Nanobody substitutions against a Liriomyza odorant binding protein

A lysine stands out on one helix of the odorant binding protein from Liriomyza, offering a charged tip for hydrogen bonds and a long aliphatic stem for packing. The starting nanobody sets its CDR3 loop against it. All structures and binding effects here are computed, and none is measured.

Target sequence: MKFITFLLCAGAALAFVQCQDMPEKMKAIKEACQVESRASEDDIKAIAQGMPATSREGKCYHACFMKKLEVLSESGKLDAVKTKAFVSTLSQGNDLTTFMDIIDNCAPIEVEANHCEAASQYADCFTTMAKDKGVKLPRL

Starting nanobody: QVQLQESGGGLVQAGGSLRLSCAASGSIPSSYFITWYRQAPGKQREWVATMSSDGSTYYASSVEGRFTLSRDNAKNTVYLQMNSLKPEDTAVYYCNLITERGTYWGQGTQVTVSS

A model of the two together, with the target as the first chain:
Amino acid sequence: MKFITFLLCAGAALAFVQCQDMPEKMKAIKEACQVESRASEDDIKAIAQGMPATSREGKCYHACFMKKLEVLSESGKLDAVKTKAFVSTLSQGNDLTTFMDIIDNCAPIEVEANHCEAASQYADCFTTMAKDKGVKLPRL
Amino acid sequence: QVQLQESGGGLVQAGGSLRLSCAASGSIPSSYFITWYRQAPGKQREWVATMSSDGSTYYASSVEGRFTLSRDNAKNTVYLQMNSLKPEDTAVYYCNLITERGTYWGQGTQVTVSS
């Protein structure tokens, strides 16, 4: 690992891919967000499998996770460019163009000011459009 | 609207080098990512490398140290310098531009590395 690459790993989701320690970084984010949100293990497992969050704690876990990846901005809005850049490194199939379209269609939706609810609303948009287009969302 | 044109592919012997170009035309927003993918026959499309509009570069582990991104902002062109090529680098290489307004793909350029 180059020193410059190591320093770039510190904050952006794309930097995680470059660091070669992606699974450990994702684990740290999941642990920090579990503590912050107080989400149950069942909530976390359901979200990891692409199922909707149903509890306040689960929704806040998802929002925390999305913020640490910079997918959800500090204003509670989806960052379409950073979200597409992150997904572009995860997808190795022909579905990548469809994921890009899903993100472009979901980013401008109206969401609630509460960031936990906003994250849930974006996740519902992604899930609904993925089902409509016959694709599965990438798993983290 | 943006159009992308890849060039620079071809046939090369193992250990050789090629430089791919991805030229963008049209109105390009200030915030973007340019990404290279490759797809070998019968395989899924694989991420290769990404350059952000701020100049930061990122590489898949399979190509790091051998491939280098650079750009010419005056020409709106990103280059992928591919050194120490291996037969497993044989694929169609696609460039992709990610912007807030949309996502754009080139048509692809064939790279063939013979042993």

Numbering is sequential along each chain and follows no antibody scheme. The lysine is target Lys84, which hydrogen bonds to binder Thr103 and the backbone of binder Thr99. Binder Ile98 rests against target Val81, Lys84 and Met100, and Phe33 in CDR1 meets target Leu14, Val81 and Ala85. CDR2 lies near the target's N-terminal segment, while the nanobody framework covers target Ser88, Thr89, Gly93 and Leu96.

Step 1 changes binder Thr103 to Tyr in CDR3, and this nanobody is predicted to grip the target worse. The threonine hydrogen bonds to target Lys84 and lies against Met100. The variant cannot be placed reliably, so there are no new contacts to explain the loss. The starting design remains the current lead.

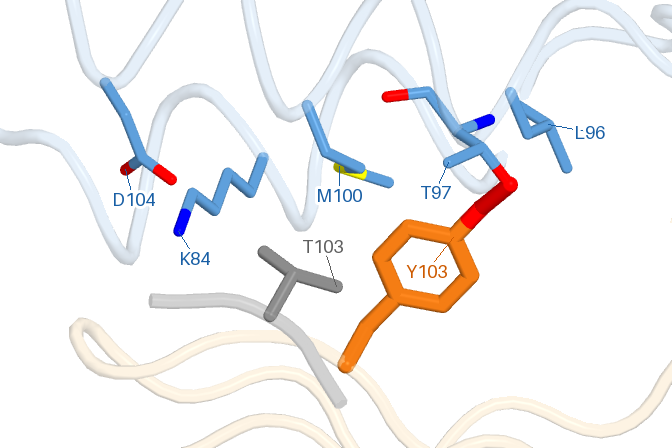
Binder Thr103 to Tyr near target Lys84, Thr97 and Met100, with the old side chain gray, the new one orange and target residues blue. Each close-up shows one of several predicted models, with close polar atoms joined by dashes; the text follows the consensus of the predictions, so the two can differ.

Step 2 changes binder Asn96 to Leu in CDR3, and the modelled hold on the target is stronger. The asparagine only grazes target Met100, whereas the leucine lightly touches both Met100 and the target's own Leu96, and the pose shifts. A nonpolar side chain probably suits these greasy neighbours better than an amide does. This variant becomes the current lead.

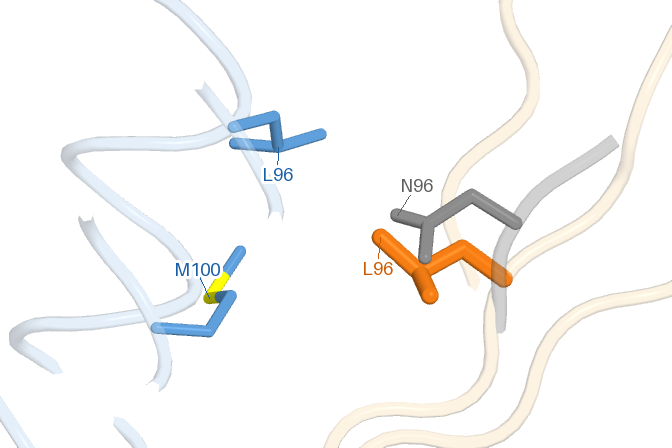
Binder Asn96 to Leu beside target Leu96 and Met100.

Step 3 tries binder Thr103 to Tyr on the new lead, and the substitution is computed to enhance affinity. Threonine here contacts just target Met100. With another shift in pose, tyrosine spreads across target Thr97, Met100 and Asp101 and hydrogen bonds to Asp101. Binder Glu100 also gains packing against target Val81, and the backbone of binder Gly102 bonds to target Lys84. Only binder Leu96 distinguishes this variant from that of step 1, so it may position the loop where the ring fits. Tyr103 is carried forward.

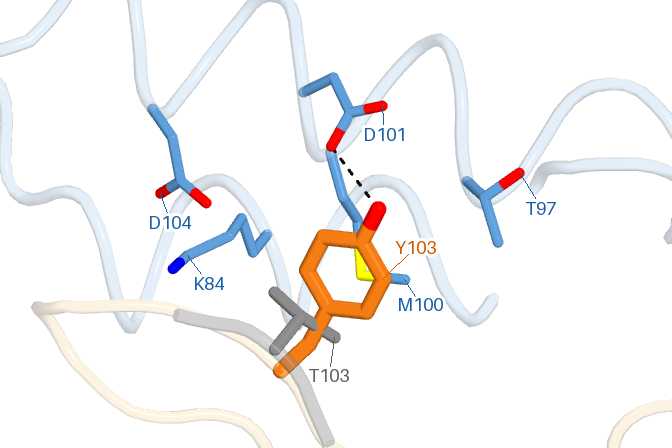
Binder Thr103 to Tyr among target Lys84, Thr97, Met100 and Asp101.

Step 4 changes binder Leu96 to Asp, which is expected to give a far inferior binder. The leucine sits lightly against target Leu96 and Met100, and the variant has no dependable pose. The cost of putting a carboxylate beside a hydrophobic patch is a plausible cause. Leucine stays.

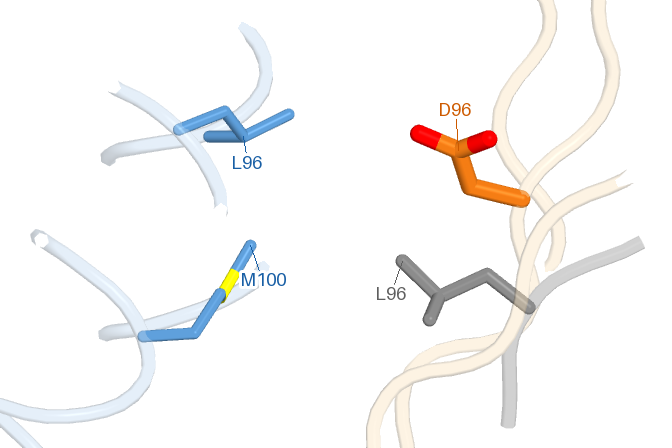
Binder Leu96 to Asp beside target Leu96 and Met100.

Step 5 changes binder Thr99 to Val in CDR3, and the predicted grip improves. Either residue hydrogen bonds to target Lys84 through its backbone, but now the backbone of binder Glu100 does so too. Replacing a hydroxyl with a methyl may favor a loop shape that better surrounds the lysine. Val99 joins the current lead.

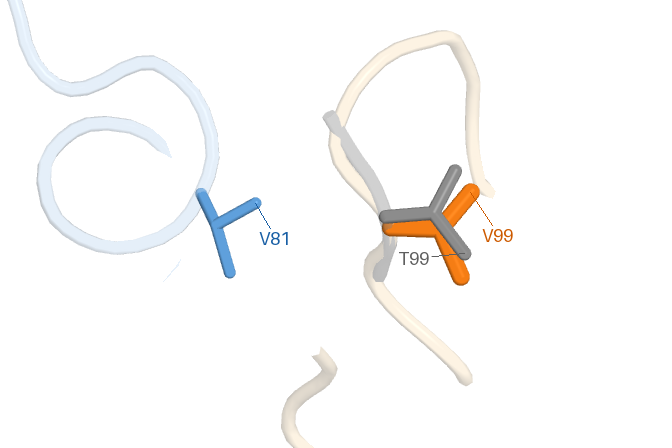
Binder Thr99 to Val, shown with target Val81.

Step 6 changes binder Phe33 to Gln, and the computed hold is much weaker. The ring covers target Val81, Lys82 and Ala85, while glutamine only brushes Val81 and Ala85. Binder Ile98 also loses its packing against Ala85. This face of the helix seems to need a broad surface that a flexible amide cannot supply, and the substitution is dropped.

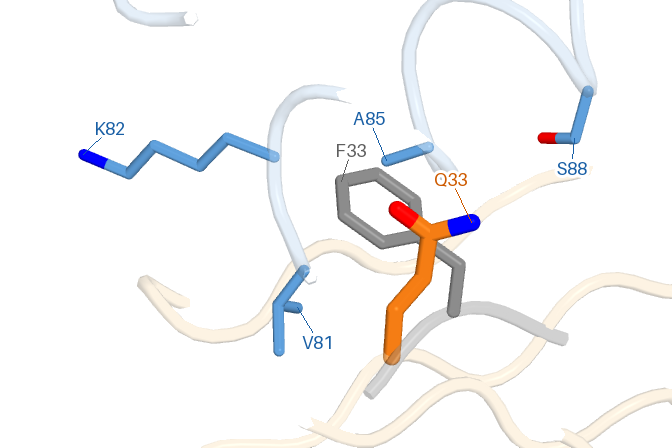
Binder Phe33 to Gln facing target Val81, Lys82 and Ala85.

Step 7 changes binder Tyr58 to Leu in CDR2, and the prediction is roughly affinity-neutral. Faint contact with target Ala15 and Gln18 gives way to equally faint contact with Thr89, so apparently little is gained or lost. The current lead keeps tyrosine.

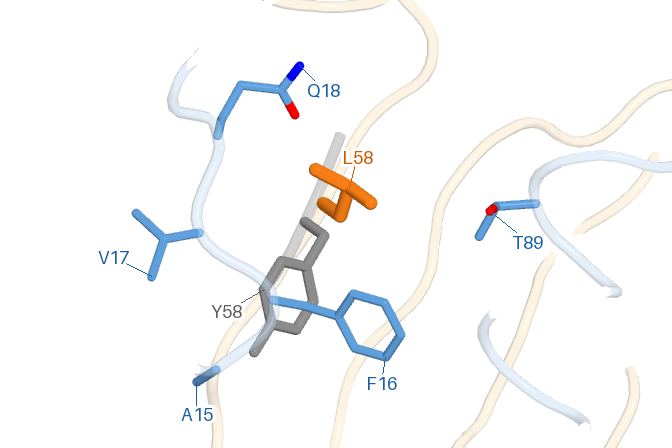
Binder Tyr58 to Leu with target Ala15, Gln18 and Thr89.

Step 8 combines binder Leu96 to Asn, Arg101 to Lys and Tyr103 to Thr, and the result is predicted to be a much poorer binder. Position 96 loosens from target Met100, against which the leucine now packs, and binder Ile98 loses that contact too. Threonine keeps Met100 but gives up target Thr97 and Asp101, hydrogen bond included. The new lysine skims target Lys84 and Asp104 just as arginine does. The reversions are the likelier cause, though this step does not separate the substitutions. None is kept.

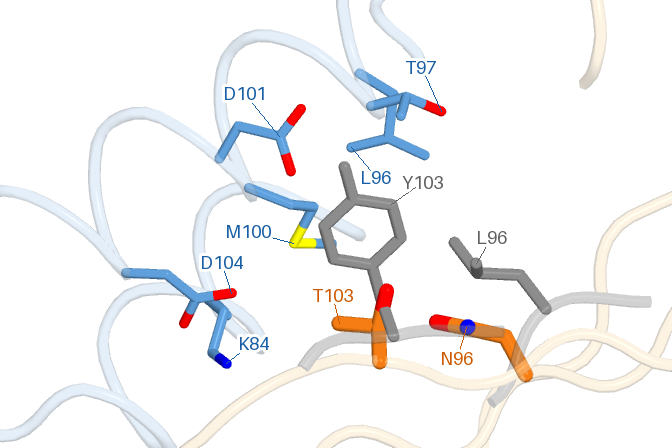
Binder Tyr103 to Thr and Leu96 to Asn around target Leu96, Thr97, Met100 and Asp101.

Step 9 combines binder Tyr58 to Thr, Arg101 to Glu and Gly102 to Asn, and the modelled grip is far worse. In the current lead, Tyr58 and Arg101 make only slight contact, while the Gly102 backbone hydrogen bonds to target Lys84 and Asp104. No trustworthy pose emerges for the variant. Glutamate might repel Asp104, or asparagine might distort the loop, but the blame cannot be assigned. The lead is unchanged.

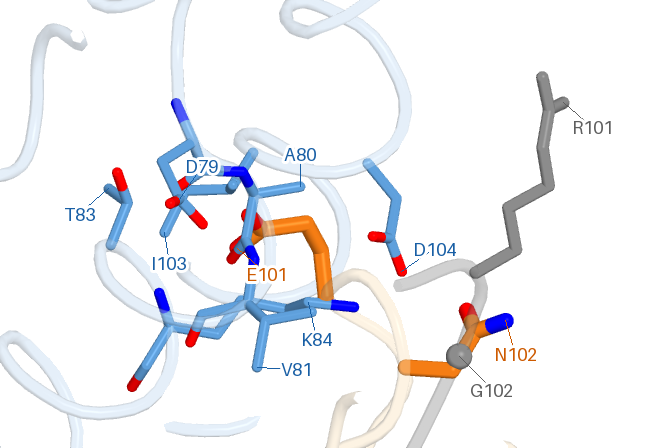
Binder Arg101 to Glu and Gly102 to Asn, laid onto the earlier design's pose near target Asp79, Lys84 and Asp104.

Step 10 changes binder Ile98 to Phe in CDR3, and the predicted hold weakens sharply. Phenylalanine retains target Lys84 and Met100 but trades Ala85 for Ser88, and binder Leu96 no longer packs against Met100. The larger ring probably disturbs a close fit, so hydrophobic character alone appears insufficient. Isoleucine stays.

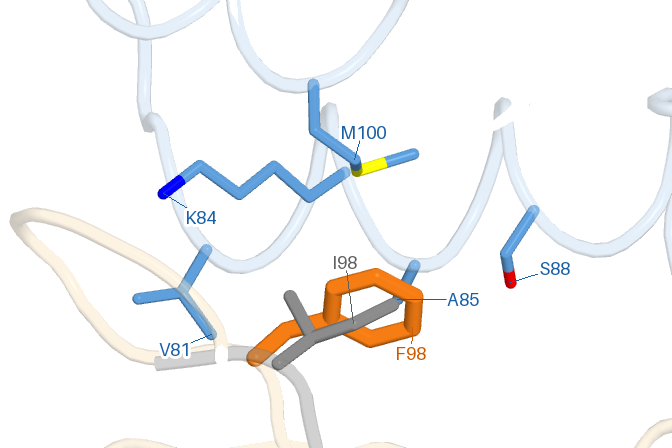
Binder Ile98 to Phe among target Lys84, Ala85, Ser88 and Met100.

Step 11 changes binder Ser31 to Ile in CDR1, a substitution computed to be about neutral for affinity. Isoleucine settles against target Val81, which serine hardly reaches, but the added packing brings no evident benefit. It is not carried forward.

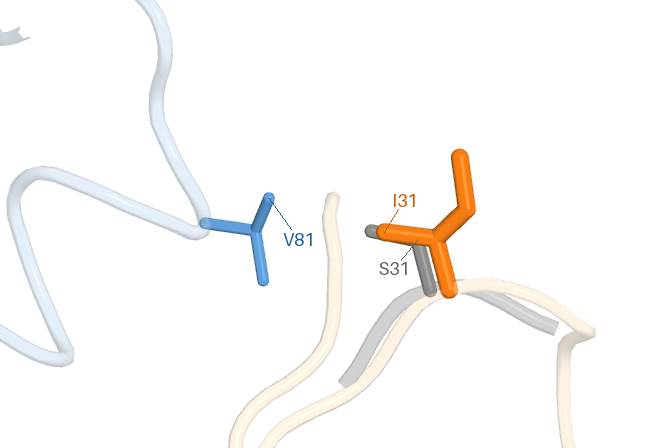
Binder Ser31 to Ile next to target Val81.

Step 12 changes binder Gly102 to Met in CDR3, and a markedly inferior binder is expected. The backbone hydrogen bond to target Lys84 survives, but the one to Asp104 is lost. Glycine can adopt backbone angles that other residues resist, which may let the loop reach both partners. The current lead keeps glycine.

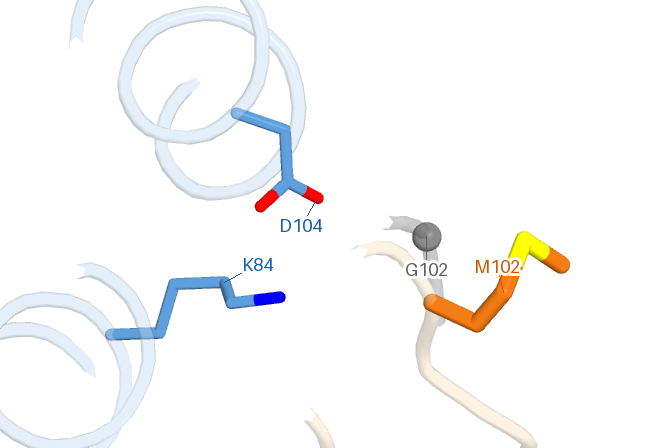
Binder Gly102 to Met near target Lys84 and Asp104.

Step 13 changes binder Tyr58 to His, and the nanobody is predicted to grip about as well as before. Histidine rests on target Ala15, where tyrosine only skims Ala15 and Gln18. Together with step 7, this suggests a tolerant position at the rim of the interface. The lead stands.

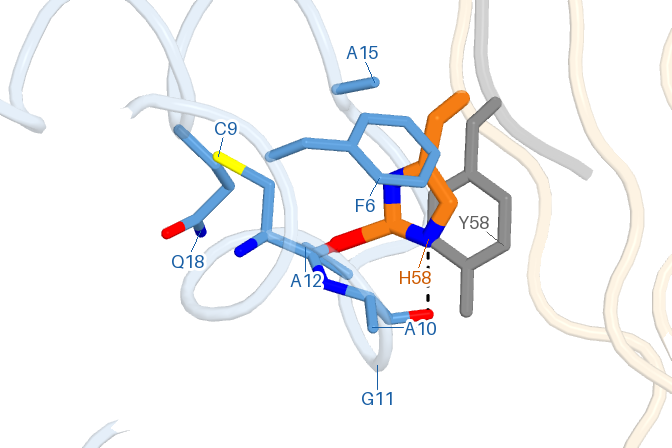
Binder Tyr58 to His by the target segment that includes Ala12, Ala15 and Gln18.

Step 14 combines binder Ser31 to Arg, Phe33 to Tyr and Tyr58 to Asp, and the computed hold is stronger. Arginine replaces a glancing touch on target Val81 with a salt bridge to Asp79. Tyr33 preserves the ring packing on target Val81, Lys82 and Ala85, and Asp58 makes no lasting contact. The gain comes despite like charges drawing close, with binder Arg31 near target Lys82 and binder Glu100 near target Asp79. The salt bridge is a reasonable explanation, but no variant isolates it. All three substitutions enter the current lead.

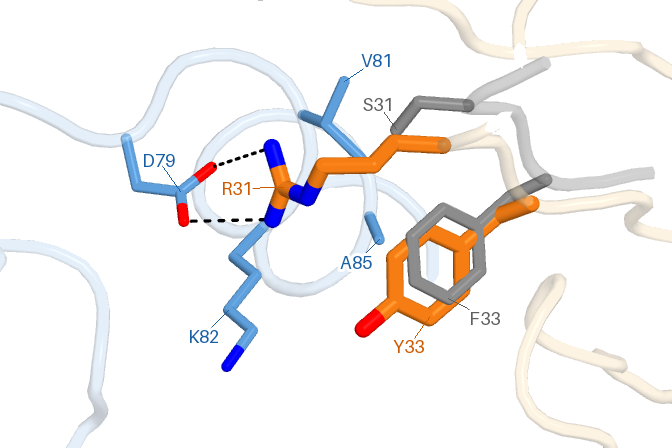
Binder Phe33 to Tyr and Ser31 to Arg with target Asp79, Val81, Lys82 and Ala85.

Step 15 changes binder Gly102 to Leu, and the substitution is predicted to reduce affinity. Like methionine, leucine keeps the backbone bond to target Lys84 and forfeits the one to Asp104. This supports the idea that the loop's shape depends on glycine, which is retained.

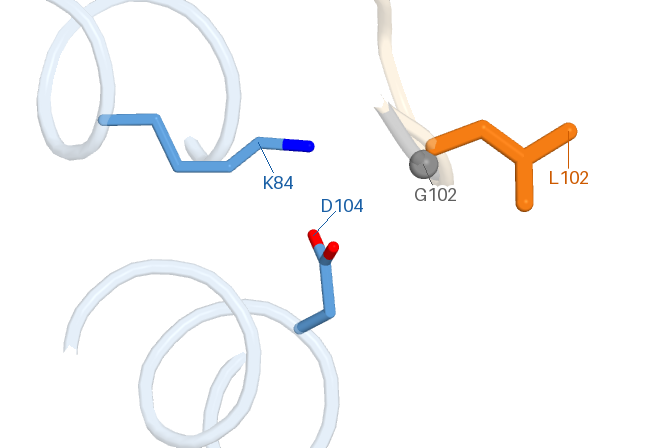
Binder Gly102 to Leu near target Lys84 and Asp104.

Step 16 changes binder Tyr103 to Trp, and a roughly equivalent binder is expected. The pose shifts, and tryptophan still covers target Thr97, Met100 and Asp101 without the hydrogen bond to Asp101. Either packing matters more than that bond or the larger ring compensates for it. Tyrosine stays.

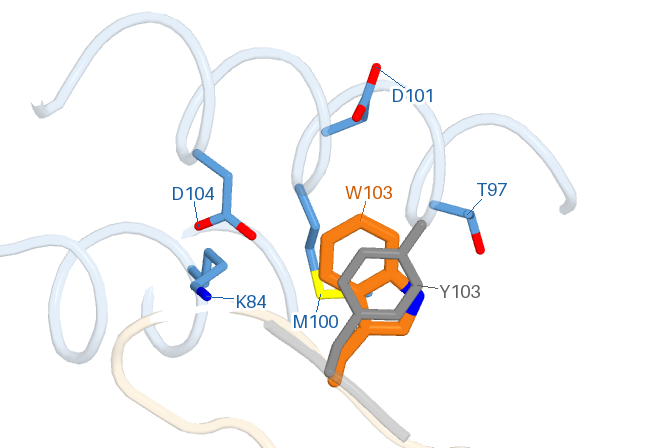
Binder Tyr103 to Trp over target Thr97, Met100 and Asp101.

The best design overall is the lead from step 14, carrying Ser31 to Arg, Phe33 to Tyr, Tyr58 to Asp, Asn96 to Leu, Thr99 to Val and Thr103 to Tyr. It is predicted to bind far better than the starting nanobody, and its interface is modelled with confidence.

Final nanobody: QVQLQESGGGLVQAGGSLRLSCAASGSIPSRYYITWYRQAPGKQREWVATMSSDGSTDYASSVEGRFTLSRDNAKNTVYLQMNSLKPEDTAVYYCLLIVERGYYWGQGTQVTVSS

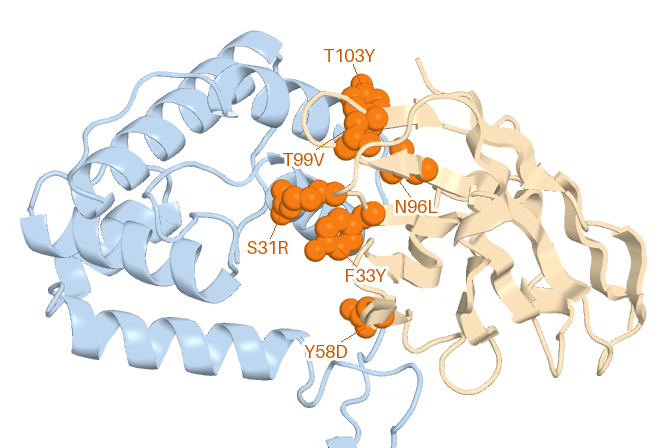
The whole final complex, with the target pale blue, the binder pale orange and the side chains that differ from the start as orange spheres.

The predictions favor a binder whose CDR3 backbone, at positions 99, 100 and 102, hydrogen bonds to target Lys84, with valine preferred over threonine at 99 and a glycine at 102 that also reaches target Asp104. Around target Met100 they favor fitted hydrophobic packing from binder Leu96 and Ile98, plus an aromatic ring at 103 once that leucine is present. Binder position 33 does well with Phe or Tyr against target Val81, Lys82 and Ala85, and an arginine at 31 may help by pairing with target Asp79. Framework Tyr37, Gln44, Trp47 and Trp105 complete the interface but are untested, while binder position 58 tolerates varied side chains. On the binder, the predictions argue against Asn and especially Asp at 96, a bulky ring at 98, an amide in place of the ring at 33, and giving up the glycine at 102.